Researcher: Which surface of the target, a DUF86 domain-containing protein from Bacillales, does this nanobody cover?

Target: MARHTAKGKRFEGLIERADKALDNGYCIEASTIYYAILEERLISVLTKFGCTIDRWQKMHYCINKLKTLTATNSLARAAFDTSLLDTMDAWRDRRNEVIHDFAKMDIPYNDIEEWAKEGKSLLRQFNAAAMRLKKRIS

Starting nanobody: QVQLQESGGGLVQPGGSLRLSCAASGFSISGKWLRWYRQAPGEEREFVAFISGKGDITNYADSVKGRFTISRDNGKNTLYLQMNSLKPEDTAVYFCVADIGLWDDSWGQGTQVTVSS

Backbone model:
């Protein structure tokens, strides 16, 4: 069995778990799962273009690597809007703020929920971008 | 069990030619995005070429344009890379790659190409 089948199927299961967590108000758990999946999906896309991503390289590095790729590769540019990638990076950046402020009780719960919902939306948008790439190369 | 196996690597003089093959088993390459990558010692893995599922779109790294040709034979379930006018800087392990899922690829184990200067 190819490991590709396990990764795609594992993502589906994790997304279902994250969506249930979000529905039940466990916004930090949901967001943590969405973040992890987004990072792995970024790595998967970069690998398709021949990039090697070390396990120390974080989501910020991956987003910037993909942005650089869109500047020099027409297939990447056609599939991945710079505005989406910038929004993902801004969402990633807020993670540290949200985690710190949550631990100090300095952030309203609605802001945590809103951030979690943004993560779900970005995951869906990145999936759609990957689908655009797949359509162009079929 | 999805597998890709490269062959055709070896030692060649500068200016020579080699034809790499990548035989797929456990799945059909028909309709799948297929790619070649290479990695020299101590360097990041480098894109070489791709061919679309239909075979109507090809793309090459600038360093190999005009010298390398990617092709596919769906009937033999095989991907090819014809390498002409080989240079010492083409020395690397060459990998074939198939897009087998939105988030997944299948990679071969690689074949060594050495262009002696």
């Amino acid at each position: 069995m190819a490991r590709h089948t396990a990764k795609g199927k594992r993502f589906e299961g994790l997304i279902e778990r994250a969506d249930k967590a979000l529905d039940n108000g466990y916004c930090i758990e949901a967001s943590t799962i969405y973040y992890a999946i987004l990072e792995e999906r970024l790595i998967s896309v970069l690998t398709k273009f021949g990039c090697t991503i070390d396990r120390w390289q974080k989501m910020h590095y991956c987003i910037n690597k993909l942005k650089t790729l869109t500047a020099t590769n027409s297939l990447a540019r056609a599939a991945f809007d710079t505005s989406l990638l910038d929004t993902m990076d801004a969402w990633r950046d807020r993670r540290n703020e949200v985690i710190h402020d949550f631990a100090k009780m300095d952030i309203p719960y609605n802001d945590i929920e809103e951030w979690a919902k943004e993560g779900k939306s970005l995951l869906r948008q990145f999936n759609a971008a990957a689908m655009r790439l797949k359509k162009r190369i079929s | 069990q999805v597998q890709l196996q490269e062959s055709g690597g070896g030692l060649v003089q500068p200016g020579g030619s080699l034809r790499l093959s990548c035989a797929a088993s456990g799945f059909s390459i028909s309709g799948k995005w297929l790619r070649w990558y290479r990695q020299a010692p101590g360097e990041e893995r480098e894109f070489v070429a791709f061919i679309s599922g239909k075979g109507d779109i090809t793309n090459y790294a600038d360093s190999v344009k005009g010298r390398f040709t990617i092709s596919r034979d769906n009937g033999k379930n095989t991907l090819y890379l014809q390498m002409n006018s080989l240079k010492p800087e083409d020395t690397a392990v060459y990998f074939c790659v198939a897009d087998i899922g939105l988030w997944d690829d299948s990679w071969g184990q690689g074949t060594q190409v050495t262009v002696s200067s």

Modeller: It covers a mostly helical, lysine-rich face and the loop at the target's N-terminus. Numbering each chain sequentially, the target's K48 meets the binder's W33, R35, D99 and D105, while the binder's CDR3 loop sets L102 and W103 against partly hydrophobic patches. All structures and outcomes here are computed predictions, untested by experiment.

Researcher: The first trial changes the binder at two positions, W103Y and D105E. What happens?

Modeller: Predicted binding is reduced. Y103 keeps much of the tryptophan's site and hydrogen-bonds to the target's N127, but loses contact with F126. E105 exchanges the salt bridge to the target's K48 for hydrogen bonds to T5. Either change could be responsible, and neither is kept.

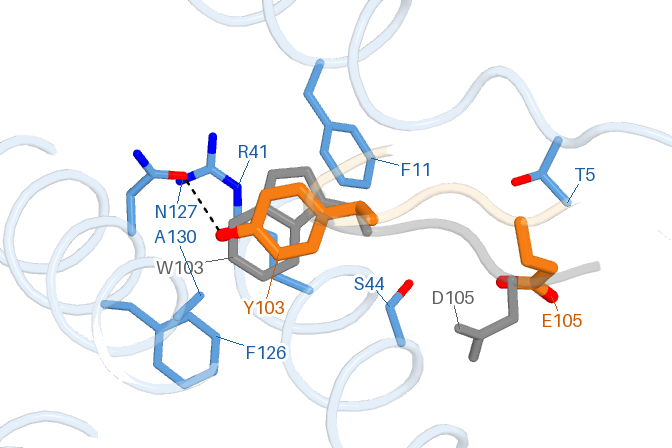
W103Y and D105E near the target's T5, F11, R41 and N127, with old side chains gray, new ones orange and target residues blue. Dashes in these pictures mark polar contacts in a single prediction; the description keeps to bonds found in a majority of the models.

Researcher: What about D105R?

Modeller: It greatly reduces predicted binding, leaving no reliable pose. The aspartate pairs with the target's K48, so an arginine probably replaces attraction with repulsion.

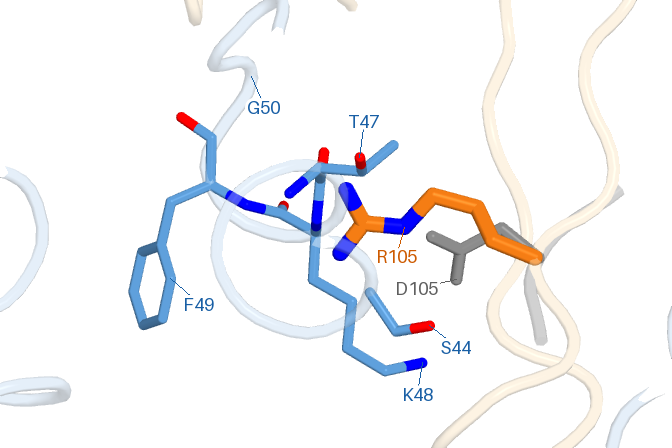
D105R laid onto the earlier pose, near the target's S44, T47 and K48.

Researcher: And F50V with W103V?

Modeller: Predicted binding is sharply reduced, and the nanobody cannot be placed with confidence. Its F50 rests on the target's L75, and its W103 on F11, R41, F126, N127 and A130. Valines offer much less surface than those rings, though this trial cannot apportion the loss.

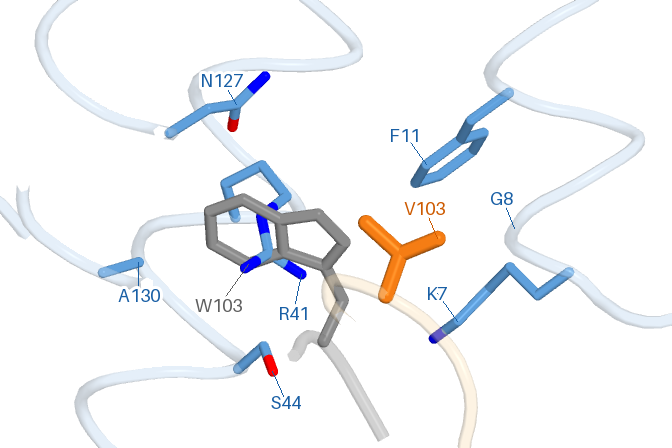
W103V near the target's F11, R41, N127 and A130.

Researcher: How does G101V fare?

Modeller: Predicted binding is much reduced, with no dependable structure for the complex. The glycine's backbone hydrogen-bonds to the target's K48. A branched side chain may crowd the loop or restrict a bend that glycine makes easily.

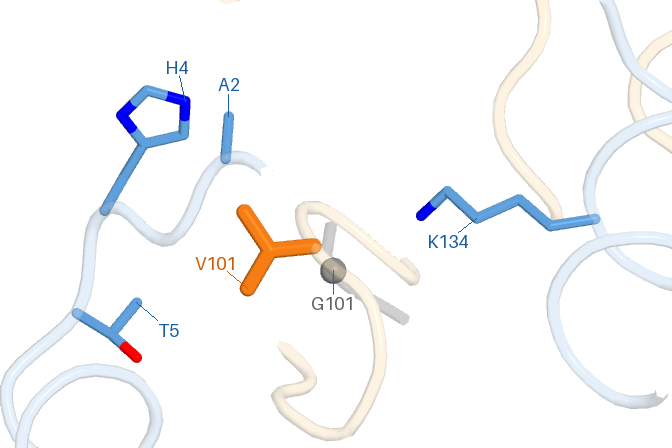
G101V near the target's A2, H4, T5 and K134.

Researcher: What does L102Q do?

Modeller: It brings a large reduction in predicted binding, and the pose becomes uncertain. The leucine lies against the target's A130, M131 and K134. A polar amide is probably a poor substitute on that largely greasy surface.

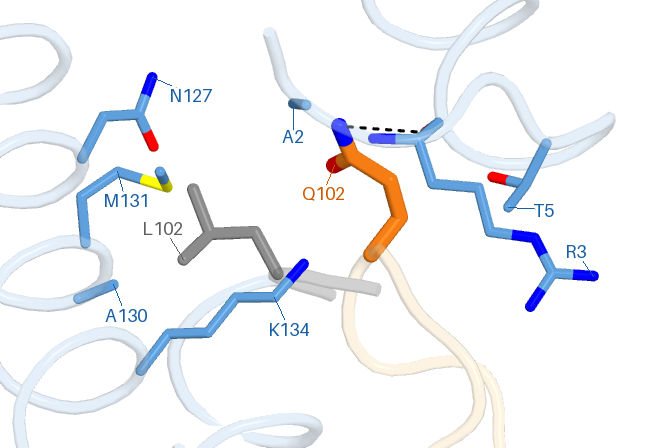
L102Q near the target's A130, M131 and K134.

Researcher: And L102K at the same position?

Modeller: Again predicted binding is greatly reduced, without a trustworthy pose. Lysine would bring a positive charge beside the target's K134. Since neutral glutamine also fares badly, the likelier common cause is losing leucine's hydrophobic fit.

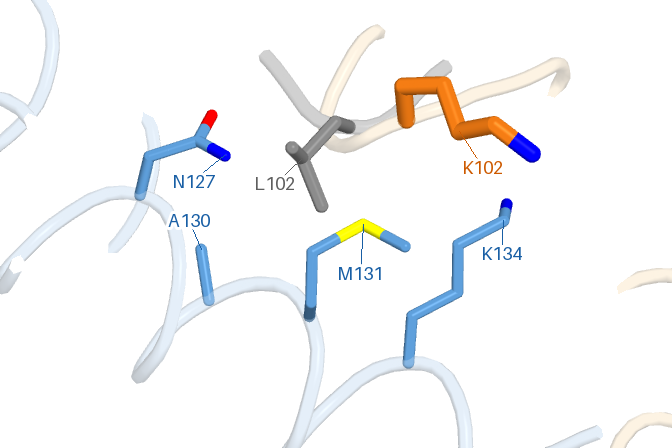
L102K laid onto the earlier pose, near the target's A130, M131 and K134.

Researcher: What comes of D104S?

Modeller: Predicted binding is reduced. The aspartate touches the target's H4 and K7 and hydrogen-bonds to the backbone of G8, whereas serine holds only T5. New contacts elsewhere, including a salt bridge from the binder's D99 to the target's K134, evidently do not compensate. The starting sequence remains the working design.

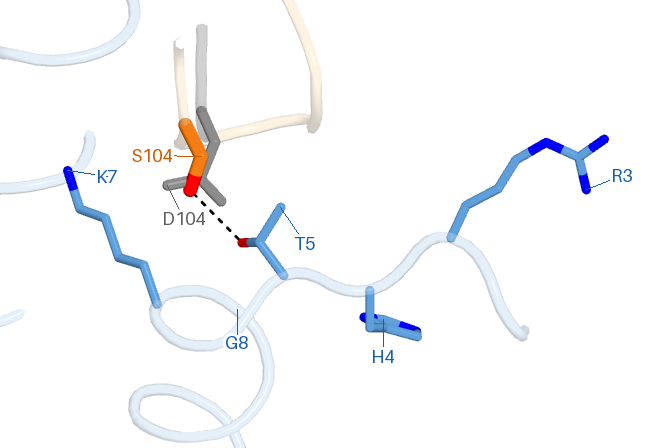
D104S near the target's H4, T5, K7 and G8.

Researcher: What about K32S, in CDR1?

Modeller: That improves predicted binding, and it enters the working design. Neither lysine nor serine makes a lasting contact with the target, so direct contacts don't explain the gain. Elsewhere, the binder's D99 gains the salt bridge to K134, and its D104 leaves H4. Removing a positive charge may help against such a basic surface.

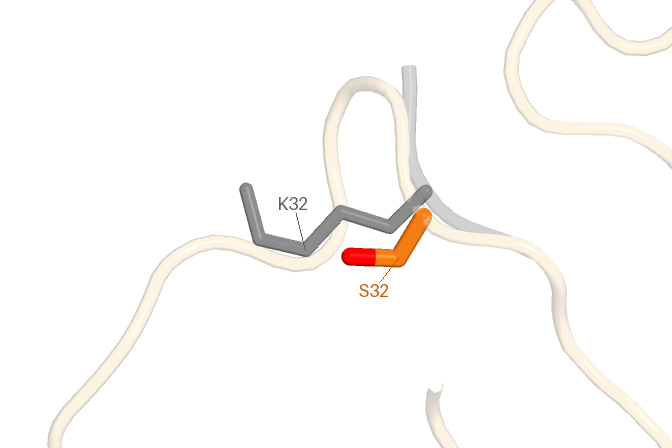
K32S, with no target residue close enough to be drawn.

Researcher: How do W33F and S52A do together?

Modeller: Predicted binding is improved, and both are carried forward. The pose shifts, and F33 keeps the tryptophan's contacts with the target's K48, F49 and I137 while adding L133 and K134. Position 52 only grazes the target before and after.

The binder's G31 and R35 gain hydrogen bonds to the target's K134 and T47, respectively, and its F50 moves from L75 to F49. The binder's G53 loses its backbone bond to I137, and its D105 the salt bridge to K48. The smaller ring may seat better, but neither change can take the credit alone.

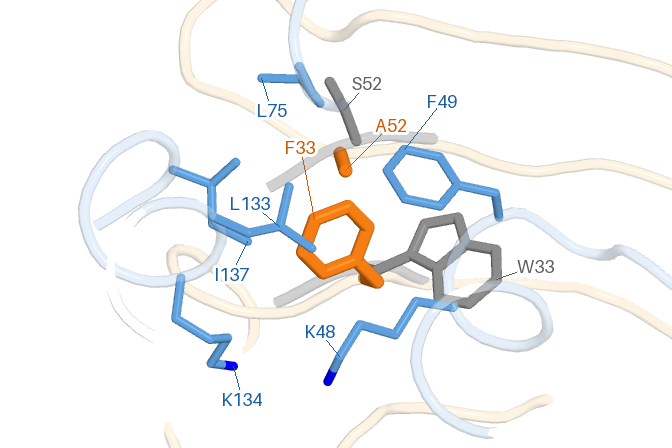
W33F and S52A, with the old binder laid onto the new pose, near the target's K48, F49, L133 and I137.

Researcher: What is the effect of W103D?

Modeller: Predicted binding is greatly reduced. Aspartate forms a salt bridge with the target's R41 and touches K7, G8 and F11, but gives up the tryptophan's contacts with S44, F126, N127 and A130. A charge pair apparently cannot replace a broad ring filling this site.

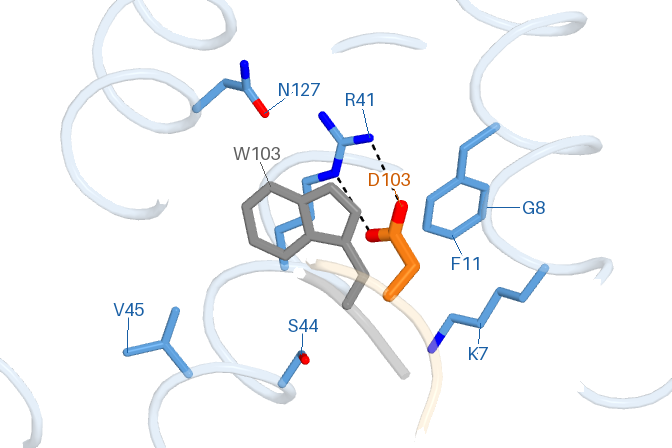
W103D near the target's K7, F11, R41 and S44.

Researcher: And G31R with S32T?

Modeller: Predicted binding is essentially unchanged, so the working design stays as it is. R31 keeps the backbone hydrogen bond to the target's K134, which needs no particular side chain, and adds contact with S138. T32, like serine, merely brushes K134 and I137.

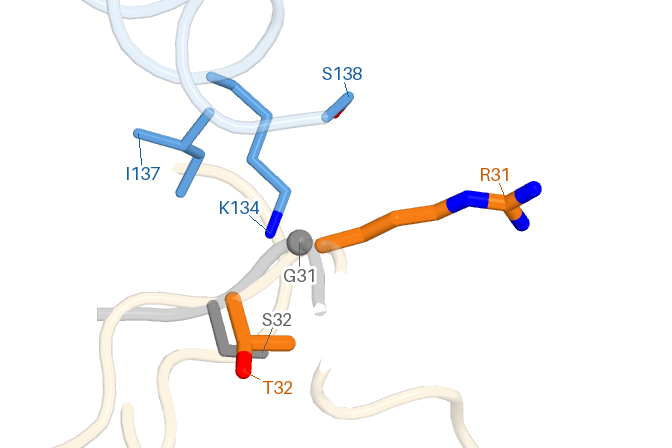
G31R and S32T near the target's K134, I137 and S138.

Researcher: What happens with S32A and G101R?

Modeller: The pair reduces predicted binding and is dropped. A32 only skims the target's I137. R101 finds no stable partner, where glycine lightly touches the target's K48 and K134, and the binder's W103 loses its backbone hydrogen bond to S44. As with valine, a side chain at 101 may disturb the loop, though S32A could contribute.

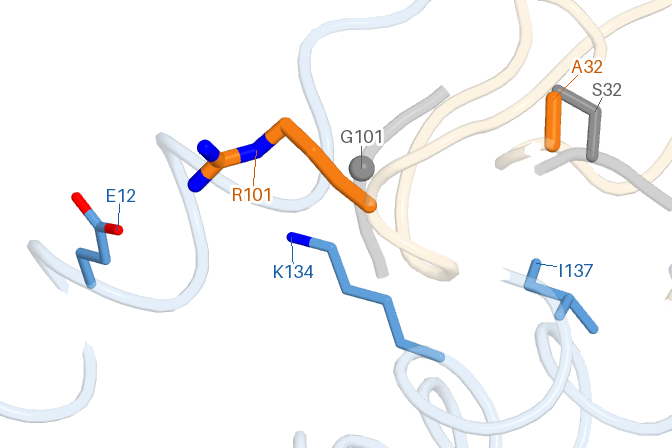
G101R and S32A near the target's E12, K134 and I137.

Researcher: How about I57Y, in CDR2?

Modeller: Predicted binding is improved, and the working design takes the tyrosine. Both residues lie against the target's L75, which the ring may cover more fully. Farther away, the binder's V2 and I100 gain contact with the target's H4, while its K54 loses a hydrogen bond to the backbone of S138. The cause may therefore not be purely local.

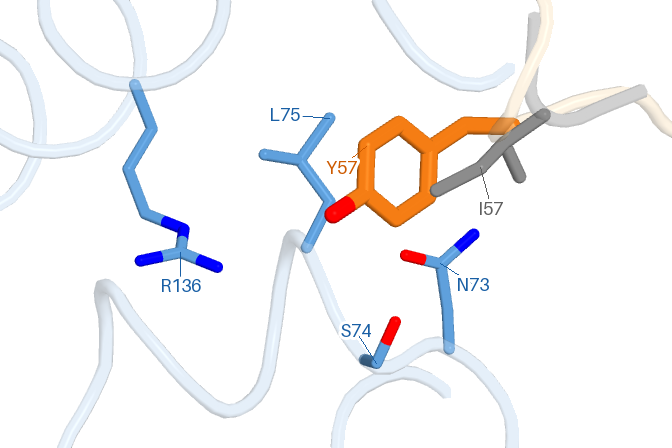
I57Y near the target's N73, S74, L75 and R136.

Researcher: What does R35I do?

Modeller: Predicted binding is heavily reduced, and no convincing pose remains. The arginine lies along the target's K48 and hydrogen-bonds to the backbone of T47 and K48. Isoleucine has neither the reach nor the donor groups for this, which probably explains the loss.

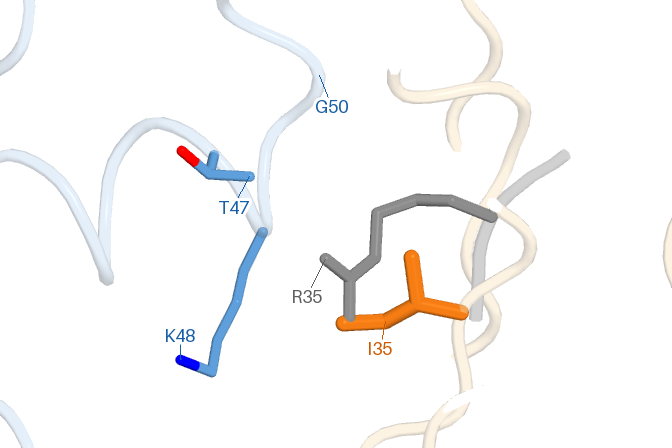
R35I near the target's T47, K48 and G50.

Researcher: And W103V by itself?

Modeller: The reduction in predicted binding is large, with the nanobody's placement unresolved. Valine is hydrophobic but presumably too small to span the target's F11, R41, F126 and A130 as tryptophan does. This change could account for the earlier result with F50V, whose own effect remains unknown.

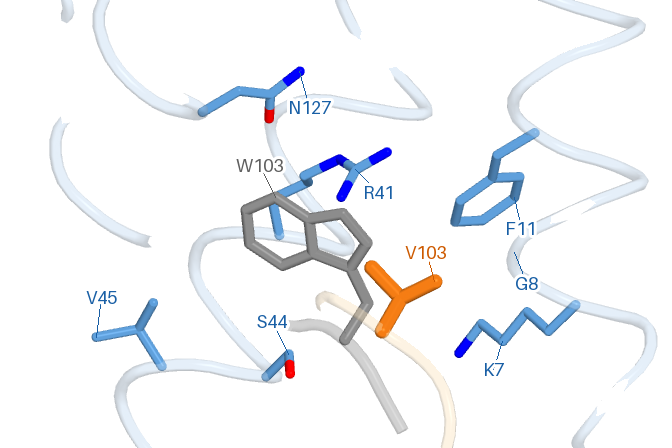
W103V near the target's F11, R41, S44 and N127.

Researcher: Which design comes out best overall?

Modeller: The one carrying K32S, W33F, S52A and I57Y. Its predicted binding is greatly improved over the start, and its interface is modelled with confidence.

Final nanobody: QVQLQESGGGLVQPGGSLRLSCAASGFSISGSFLRWYRQAPGEEREFVAFIAGKGDYTNYADSVKGRFTISRDNGKNTLYLQMNSLKPEDTAVYFCVADIGLWDDSWGQGTQVTVSS

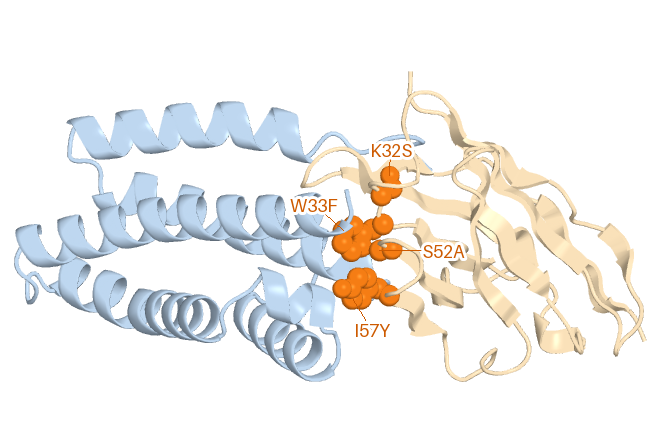
The whole final complex, with the target pale blue, the binder pale orange and side chains that differ from the start as orange spheres.

Researcher: So what does this target want from a binder?

Modeller: In CDR3, the predictions favor tryptophan at 103 for the site around the target's F11, R41 and F126, hydrophobic leucine at 102 against A130 and M131, and glycine at 101. They also favor aspartates: the binder's D99 pairs with the target's K48 and K134, while its D104 and D105 hold the N-terminal loop in the final pose.

Elsewhere, they favor arginine at the binder's 35 for backbone hydrogen bonds, tyrosine at 57 on the target's L75, and serine over lysine at 32. Phenylalanine at 33 suits the patch around the target's F49, L133 and I137, though its support comes only together with A52.

The changes they disfavor are shrinking W103, making 102 polar, adding bulk at 101, trading D104 for serine, putting a positive charge at 105 and removing R35's hydrogen-bonding side chain.